# A minibinder at the strands and loops of an Actinophytocola subtilisin inhibitor domain

One arginine stood out at this site, hydrogen bonding to the starting binder's backbone at three positions. It lay beside a patch of leucines and valines on the strands of the target, a subtilisin inhibitor domain-containing protein from Actinophytocola. Every structure and binding outcome described here was computed, and none was measured.

Target sequence, possibly one domain of the protein: MTSHRLGGTLLALAASLSVVLAPTADAEPRTSTLTLAVLGPEGALHVVRLLCDPPGGTHPAPVRACRELAAAGGDFDELGREDGMCTMEYRPVVAVARGDWDGEPVRWRERFANPCLMSMGTGTVFDF

Starting 88-residue minibinder: VVRVEYVNDNTVRIVVSSNASVKEIKEELKKYLKKEGDKEGYDKSLESFIEKIFIDVEEFELYIDDDGSIVFEFDKDTFKELVKDVDA

In silico complex, binder last:
């Protein structure tokens, strides 16, 4: 019986259908976006935007500020240096941070007894 | 230029132009502050108001909008308490 004609090798296409691997989307960049404010002595208000990853915004030294924040793991309480000395003058200043760091909300504020203590406690991040 | 906006039933916004000074903030906010005694008493009440925002207000938003203005947002009850408490 020679009447049976084989279909072409088109059935091999079924084995090839399993290779449909959609390309994965790349992860979105995680830019940190912060608004930093200082209420200085005599009520002077200074506000800047700090972007990290990449560094930017209106902060005067965004690269150093971002590096210092990254070294602290984004924890504003872990900023600063421990090797300075400040006067006992009482000229209170307030630092405030709002926004996000590496996808996490930031709601931080600290009152310092004077600008020297703020500088020692926050390094470059609030130096504007 | 400083202005106070009532955004909805619950939200008050203080909008400060990007180079506003404390003096400009004082000028706009005097509409909402009761003057106490002489001019020096008024200035201390306004400084206390700004300081209370930064120190005592737990729920406020702070951002820079598209035109570079500084925006403070908080609820209406918070704003009412702030202006009351500034009366030295």
């Amino acid at each position: 019986m020679t009447s049976h004609r084989l279909g072409g090798t088109l059935l091999a296409l079924a084995a090839s259908l399993s290779v449909v691997l959609a390309p994965t989307a790349d992860a979105e960049p995680r830019t940190s976006t912060l608004t930093l404010a200082v209420l200085g002595p005599e009520g002077a208000l200074h506000v800047v935007r700090l972007l990290c990853d990449p560094p930017g915004g209106t902060h005067p030294a965004p690269v150093r500020a971002c590096r210092e924040l990254a070294a602290a793991g984004g924890d504003f309480d872990e900023l600063g240096r421990e090797d300075g000395m400040c006067t006992m003058e009482y000229r209170p200043v307030v630092a405030v941070a709002r926004g996000d760091w590496d996808g996490e909300p930031v709601r931080w504020r600290e009152r310092f007894a004077n600008p020297c203590l703020m500088s020692m406690g926050t390094g470059t991040v609030f130096d504007f | 230029v400083v202005r106070v906006e009532y955004v909805n039933d619950n939200t008050v916004r203080i909008v400060v132009s990007s180079n506003a000074s404390v003096k400009e903030i004082k000028e706009e906010l005097k509409k909402y502050l009761k003057k106490e005694g002489d001019k020096e008493g008024y200035d201390k009440s306004l400084e206390s108001f700004i300081e209370k925002i930064f120190i005592d207000v737990e729920e406020f938003e702070l951002y820079i909008d598209d035109d570079g203005s500084i925006v403070f947002e908080f609820d209406k009850d918070t704003f009412k308490e702030l202006v009351k408490d500034v009366d030295a």

That arginine was target Arg109, and the patch included target Leu39, Leu45, Val47, Val94 and Val96. Each trial made substitutions in the incumbent, the best binder up to that point.

## Helix 2 and the loop beside target Arg109

Trial 1, p.Asp56Lys with p.Glu58Asp, left the modelled interaction about the same, and the starting design stayed. In the loop, Asp58 gained a salt bridge to target Arg109 and a backbone hydrogen bond to target Arg107, without net benefit. Position 56 only grazed target Arg109 with either charge.

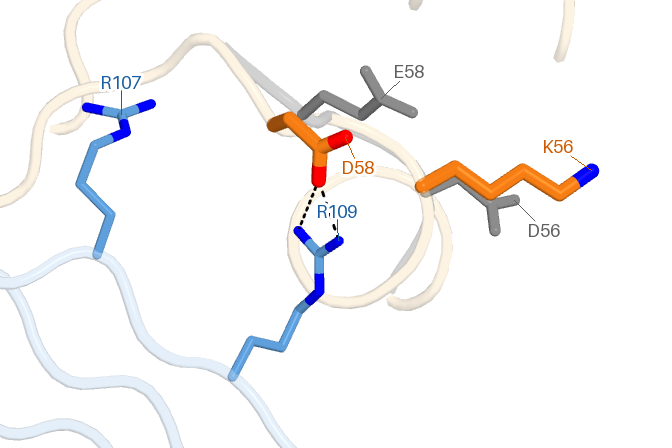
The p.Glu58Asp and p.Asp56Lys sites near target Arg107 and Arg109, with old side chains gray, new ones orange and target residues blue. Each close-up shows one of several predicted models, with close polar atoms joined by dashes; the discussion ignores those that don't recur across predictions.

Trial 2 combined p.Val22Tyr, p.Glu47Lys and p.Ile55Leu, and the modelled interaction got stronger, making this the incumbent. On helix 2, Lys47 lay against target Pro41, Glu42 and Gly43, where the old glutamate may have been repelled by a like charge. Leu55 kept isoleucine's contacts and added target Arg111, while Tyr22 in helix 1 lost valine's contacts with target Gly43 and Ala44.

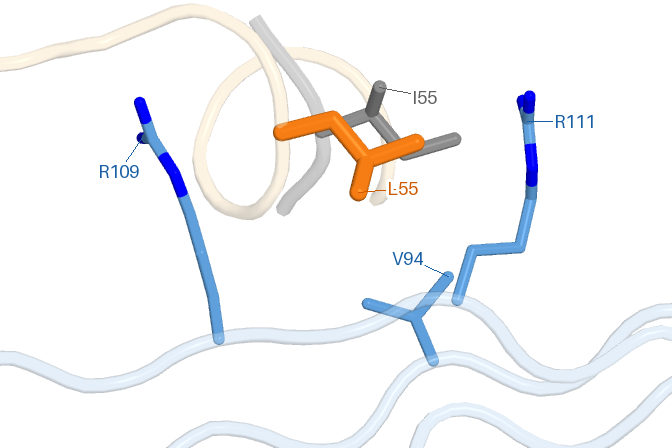
The p.Ile55Leu site with target Val94, Arg109 and Arg111.

In trial 3, p.Phe54Asp and p.Asp56Gln were expected to hurt and were dropped. The variant could not be placed reliably. Binder Phe54 had covered target Ala37, Leu39, Leu45, Val94 and Val96, a nonpolar surface probably ill suited to a carboxylate.

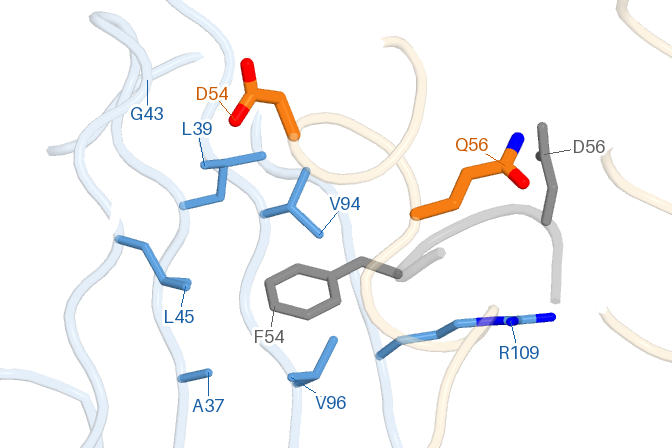
The p.Phe54Asp and p.Asp56Gln substitutions laid onto the earlier pose, near target Leu39, Leu45, Val94 and Arg109.

## The binder's strands and helix 2 over the hydrophobic patch

With p.Phe54Tyr and p.Leu62Phe in trial 4, the modelled interaction got much weaker, and no dependable pose emerged. Tyrosine may have buried a hydroxyl in the patch. Alternatively, a ring may have been too bulky on binder strand 3, where Leu62 had met target Thr35 and Arg98.

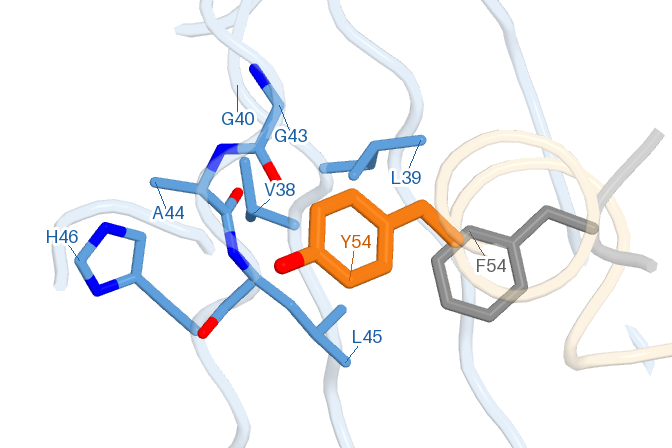
The p.Phe54Tyr substitution on the earlier pose, near target Leu39, Gly43 and Leu45.

Trial 5 paired p.Glu51Asp with p.Ile70Leu and was expected to hurt badly. Binder Glu51 had rested on target Leu39, and Ile70, in strand 4, on target Val47. Both changes were conservative, and with the pose uncertain, the contacts did not explain so large a loss.

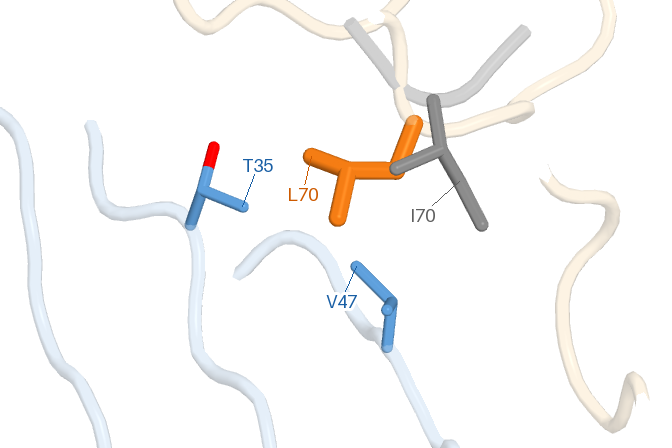
The p.Ile70Leu site with target Thr35 and Val47.

Trial 6 introduced p.Lys47Glu, p.Ile53Leu and p.Phe60Met, which weakened the modelled interaction. Glu47 let go of the target's Pro41–Gly43 turn, again suggesting repulsion from target Glu42. Met60 only brushed target Arg98, which Phe60 had held through packing and a backbone hydrogen bond, and Leu53 lost a marginal contact.

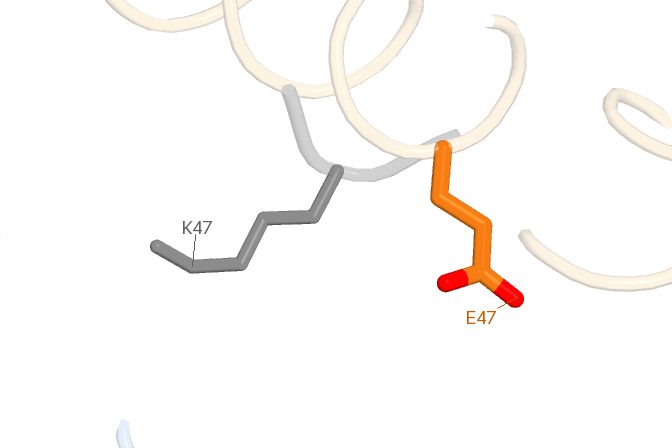
The p.Lys47Glu site, with the old binder laid onto the new pose and no target residue close enough to draw.

For trial 7, p.Glu51Gln, p.Val57Thr and p.Leu62Asp made the modelled interaction far weaker and left the placement unresolved. Asp62 put a charge where leucine had packed, a plausible cost despite nearby target Arg98. Binder Val57, whose backbone had bonded to target Arg109, or Glu51 could also have mattered.

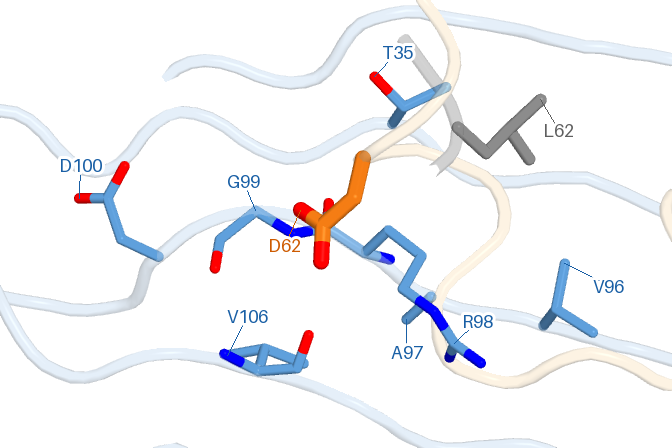
The p.Leu62Asp substitution on the earlier pose, near target Thr35, Val96 and Arg98.

The substitutions of trial 8, p.Glu58Pro and p.Ile70Arg, were expected to hurt. Arg70 kept contact with target Val47 and bonded to the backbone of target Leu45, while the Pro58 backbone bonded to target Arg107. Losses on strand 3 may have outweighed these gains, as binder Leu62 and Ile64 no longer lay against target Arg98 and Arg49, respectively.

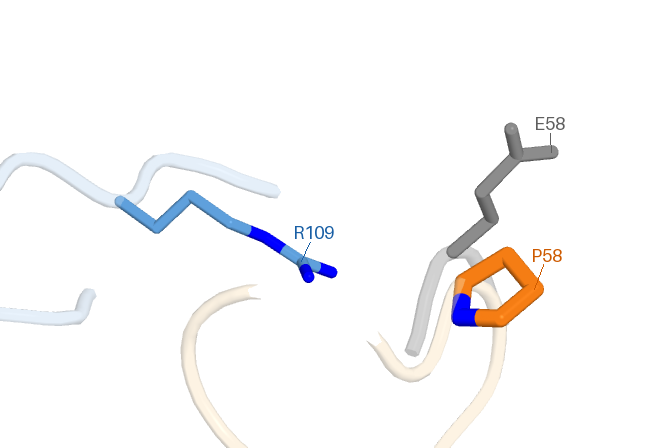
The p.Glu58Pro site with target Arg109.

Trial 9, p.Ile70Ser with p.Phe72Leu, was expected to help and became the incumbent. Ser70 still met target Val47, whereas Leu72 gave up phenylalanine's contact with target Leu45. Smaller side chains on strand 4 perhaps let helix 2 settle better: binder Lys47 gained hydrogen bonds to the backbones of target Pro41 and Pro92, and binder Glu51 reached target Val94.

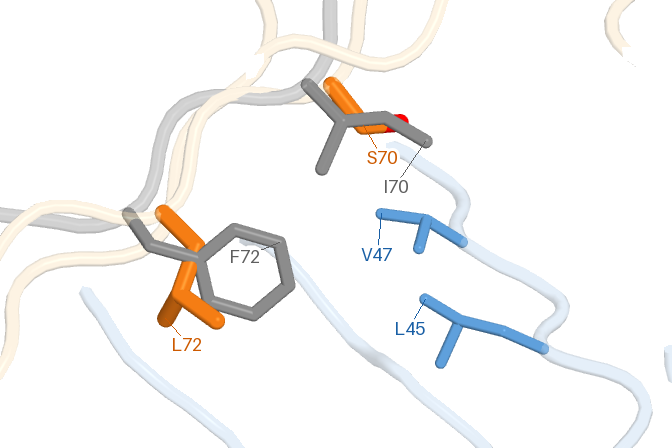
The p.Ile70Ser and p.Phe72Leu sites with target Leu45 and Val47.

In trial 10, p.Tyr22Arg and p.Leu62Asn greatly weakened the modelled interaction, leaving no trustworthy pose. Binder Tyr22 had lacked a lasting contact, so suspicion fell more on the polar amide that replaced Leu62.

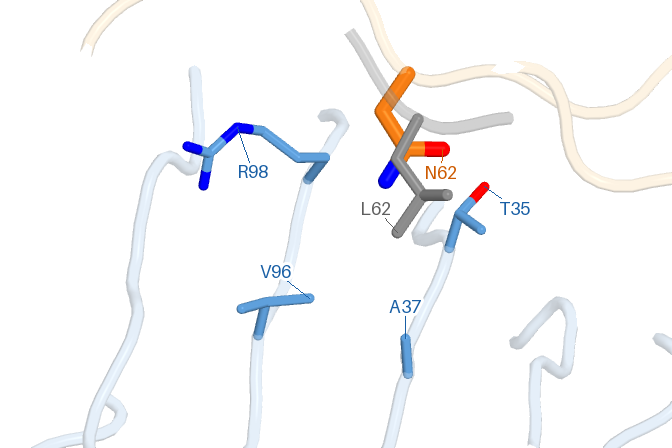
The p.Leu62Asn substitution on the earlier pose, near target Thr35, Ala37, Val96 and Arg98.

## The target's Pro41–Gly43 turn and arginine edge

After p.Glu51Asp and p.Lys84Glu in trial 11, the modelled interaction got stronger, and both were carried forward. The pose shifted: Asp51 met target Pro41 instead of Val94 and bonded to the backbone of target Glu42. Binder Val16, Tyr22 and Ile25 picked up target Leu45, Glu42 and Gly43, respectively, while binder Lys47 lost target Pro41 and Gly43. Position 84, on helix 3, made no steady contact either way. The contrast with trial 5 suggested that the effect of Asp51 depended on the rest of the binder, or that Leu70 had caused that loss.

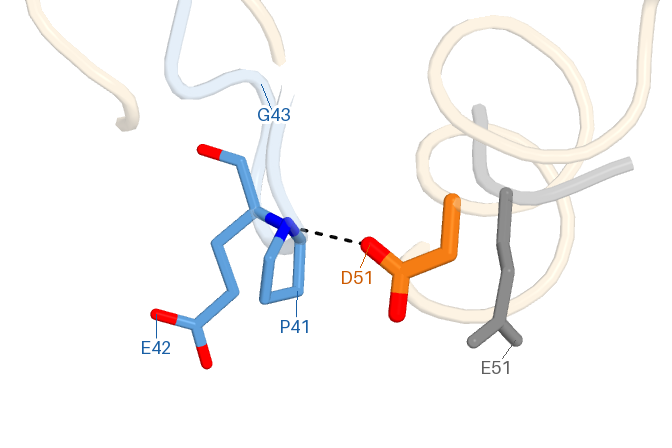
The p.Glu51Asp site with target Pro41, Glu42 and Gly43, the old binder laid onto the new pose.

Trial 12 brought p.Ser21Thr, p.Gly37Phe and p.Glu58Pro, together expected to hurt severely. No reliable pose was found. Of these loop residues, only Glu58 had held the target, at Arg109, although replacing a glycine or adding a proline could also have strained the binder's backbone.

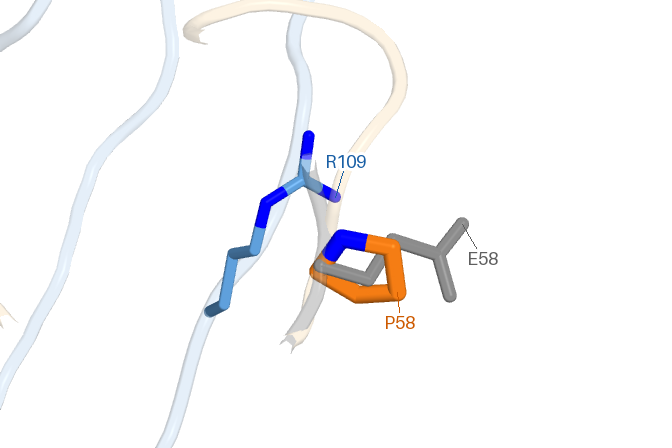
The p.Glu58Pro substitution on the earlier pose, beside target Arg109.

With p.Phe60Leu, p.Leu62Ile and p.Ile64Leu, trial 13 gave a weaker modelled interaction. Leu60 lost target Val96 and Arg107, Ile62 traded target Ala37 for Val47, and Leu64 lost target Arg49. All three remained hydrophobic, which pointed to shape as the difference.

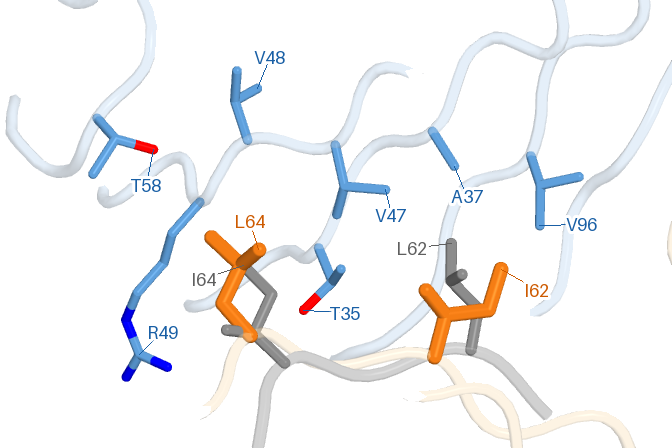
The p.Leu62Ile and p.Ile64Leu sites near target Thr35, Ala37, Val47, Arg49 and Val96.

Trial 14 joined p.Glu58Pro to p.Glu61Asp, and the modelled interaction got much weaker. Asp61 kept the salt bridge to target Arg107, but Pro58 lost target Arg109, and binder Ile25, Lys47 and Asp51 lost packing at the target's turn. Proline at 58 had now featured in three losses, though never alone.

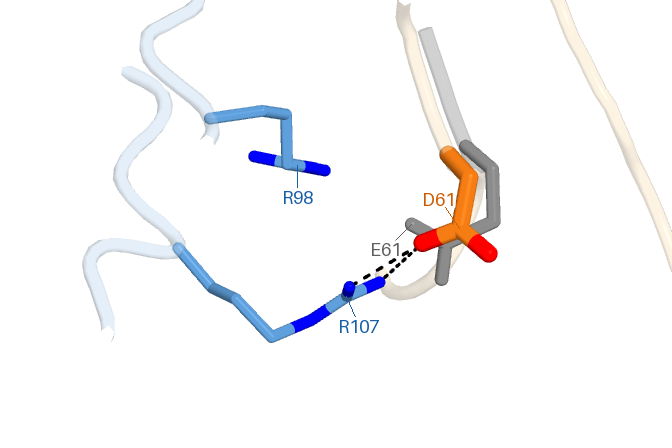
The p.Glu61Asp site with target Arg98 and Arg107.

## The contact faces of helix 2 and strand 3

In trial 15, p.Phe54Leu and p.Asp87Leu were expected to hurt greatly, and the binder's placement became uncertain. Binder Asp87 had made no stable contact, whereas Phe54 had spanned target Leu39, Gly43 and Leu45. Leucine probably could not replace the ring's broad face.

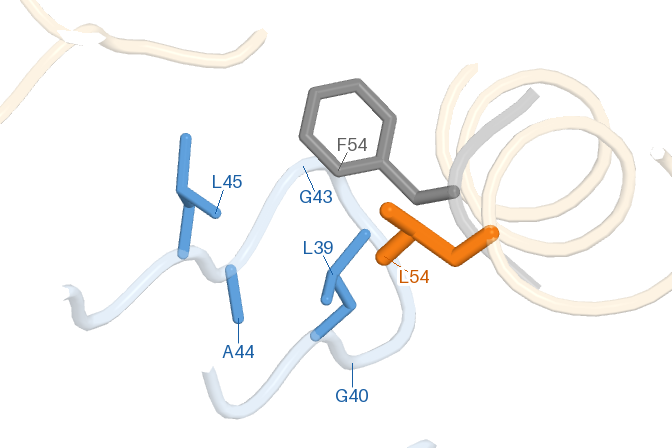
The p.Phe54Leu substitution on the earlier pose, near target Leu39, Gly43 and Leu45.

Trial 16, p.Tyr22Phe with p.Asp51Tyr, made the modelled interaction far weaker. Phe22 moved from target Glu42 to Gly43 and Ala44. Tyr51 exchanged aspartate's hold on the turn for packing against target Leu39 and Val94 and hydrogen bonds to the backbones of target Gly40 and Pro92. Binder Val16 and Ile25 lost contacts, but this mixed picture did not explain the size of the drop.

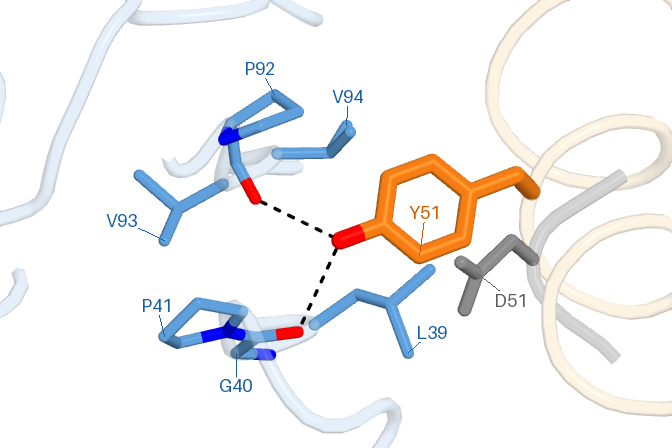
The p.Asp51Tyr site near target Leu39, Gly40, Pro92 and Val94, the old binder laid onto the new pose.

Together, p.Tyr22Gln, p.Leu55His and p.Tyr63Ser in trial 17 were expected to hurt sharply, and they yielded no credible pose. Binder Leu55 had nestled against target Gly40, Pro41 and Pro92, a surface likely less suited to polar histidine. The replaced tyrosines had also touched the target, Tyr22 at Glu42 and Tyr63 faintly at Thr35.

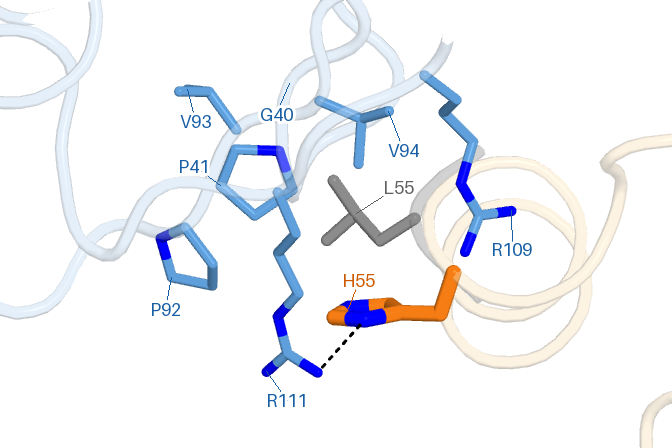
The p.Leu55His site near target Gly40, Pro41, Pro92 and Arg109.

Trial 18 introduced p.Phe60Met and p.Leu62Val, which strengthened the modelled interaction and were kept. Met60 retained only the backbone hydrogen bond to target Arg98, and Val62 met target Val47 instead of Thr35, Ala37 and Val96. The smaller side chains may have eased the approach to the arginines: binder Glu61 gained a salt bridge to target Arg98 and the Leu55 backbone a bond to target Arg111, although binder Val57 lost its bond to target Arg109. Met60 had also appeared in the weaker trial 6 variant, and neither trial isolated it.

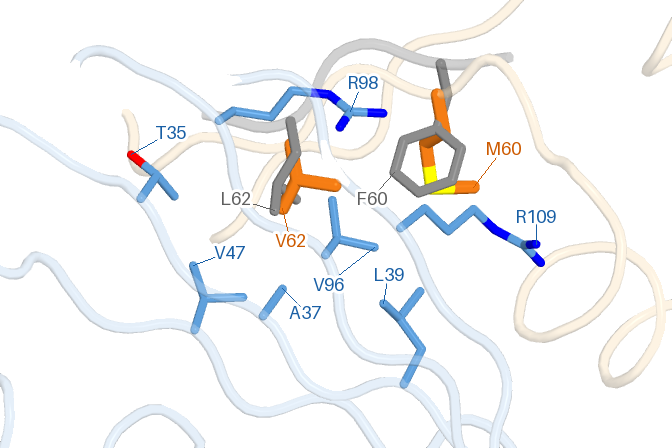
The p.Leu62Val and p.Phe60Met sites near target Thr35, Val47, Val96 and Arg98.

## The whole interface

The trial 18 design was the best overall, with a confidently modelled interface and a far stronger predicted interaction than the start. It carried p.Val22Tyr, p.Glu47Lys, p.Glu51Asp, p.Ile55Leu, p.Phe60Met, p.Leu62Val, p.Ile70Ser, p.Phe72Leu and p.Lys84Glu.

Final sequence: VVRVEYVNDNTVRIVVSSNASYKEIKEELKKYLKKEGDKEGYDKSLKSFIDKIFLDVEEMEVYIDDDGSSVLEFDKDTFKELVEDVDA

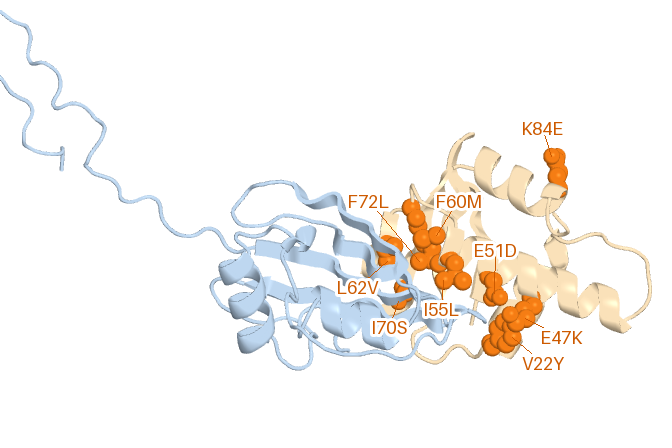
The final complex, with the target pale blue, the binder pale orange and side chains that differ from the start as orange spheres.

No substitution was tried alone, so preferences at single positions remained inferences. The predictions favored a nonpolar centre, with binder Phe54 over target Leu39 and Leu45, Leu55 against target Pro41 and Pro92, and Val62 and Ile64 on target Val47, alongside the smaller Ser70 and Leu72 pair. At the target's turn, they favored binder Tyr22, a positive Lys47 and a short, acidic Asp51. Along the arginine edge, the favored design offered backbone hydrogen bonds and carboxylates: binder Asp56 to target Arg111, Glu59 to target Arg107, and Glu61 to target Arg98 and Arg107. The predictions disfavored binders that replaced Phe54, put a polar or aromatic side chain at 62, or carried Glu47, Tyr51, His55 or Pro58.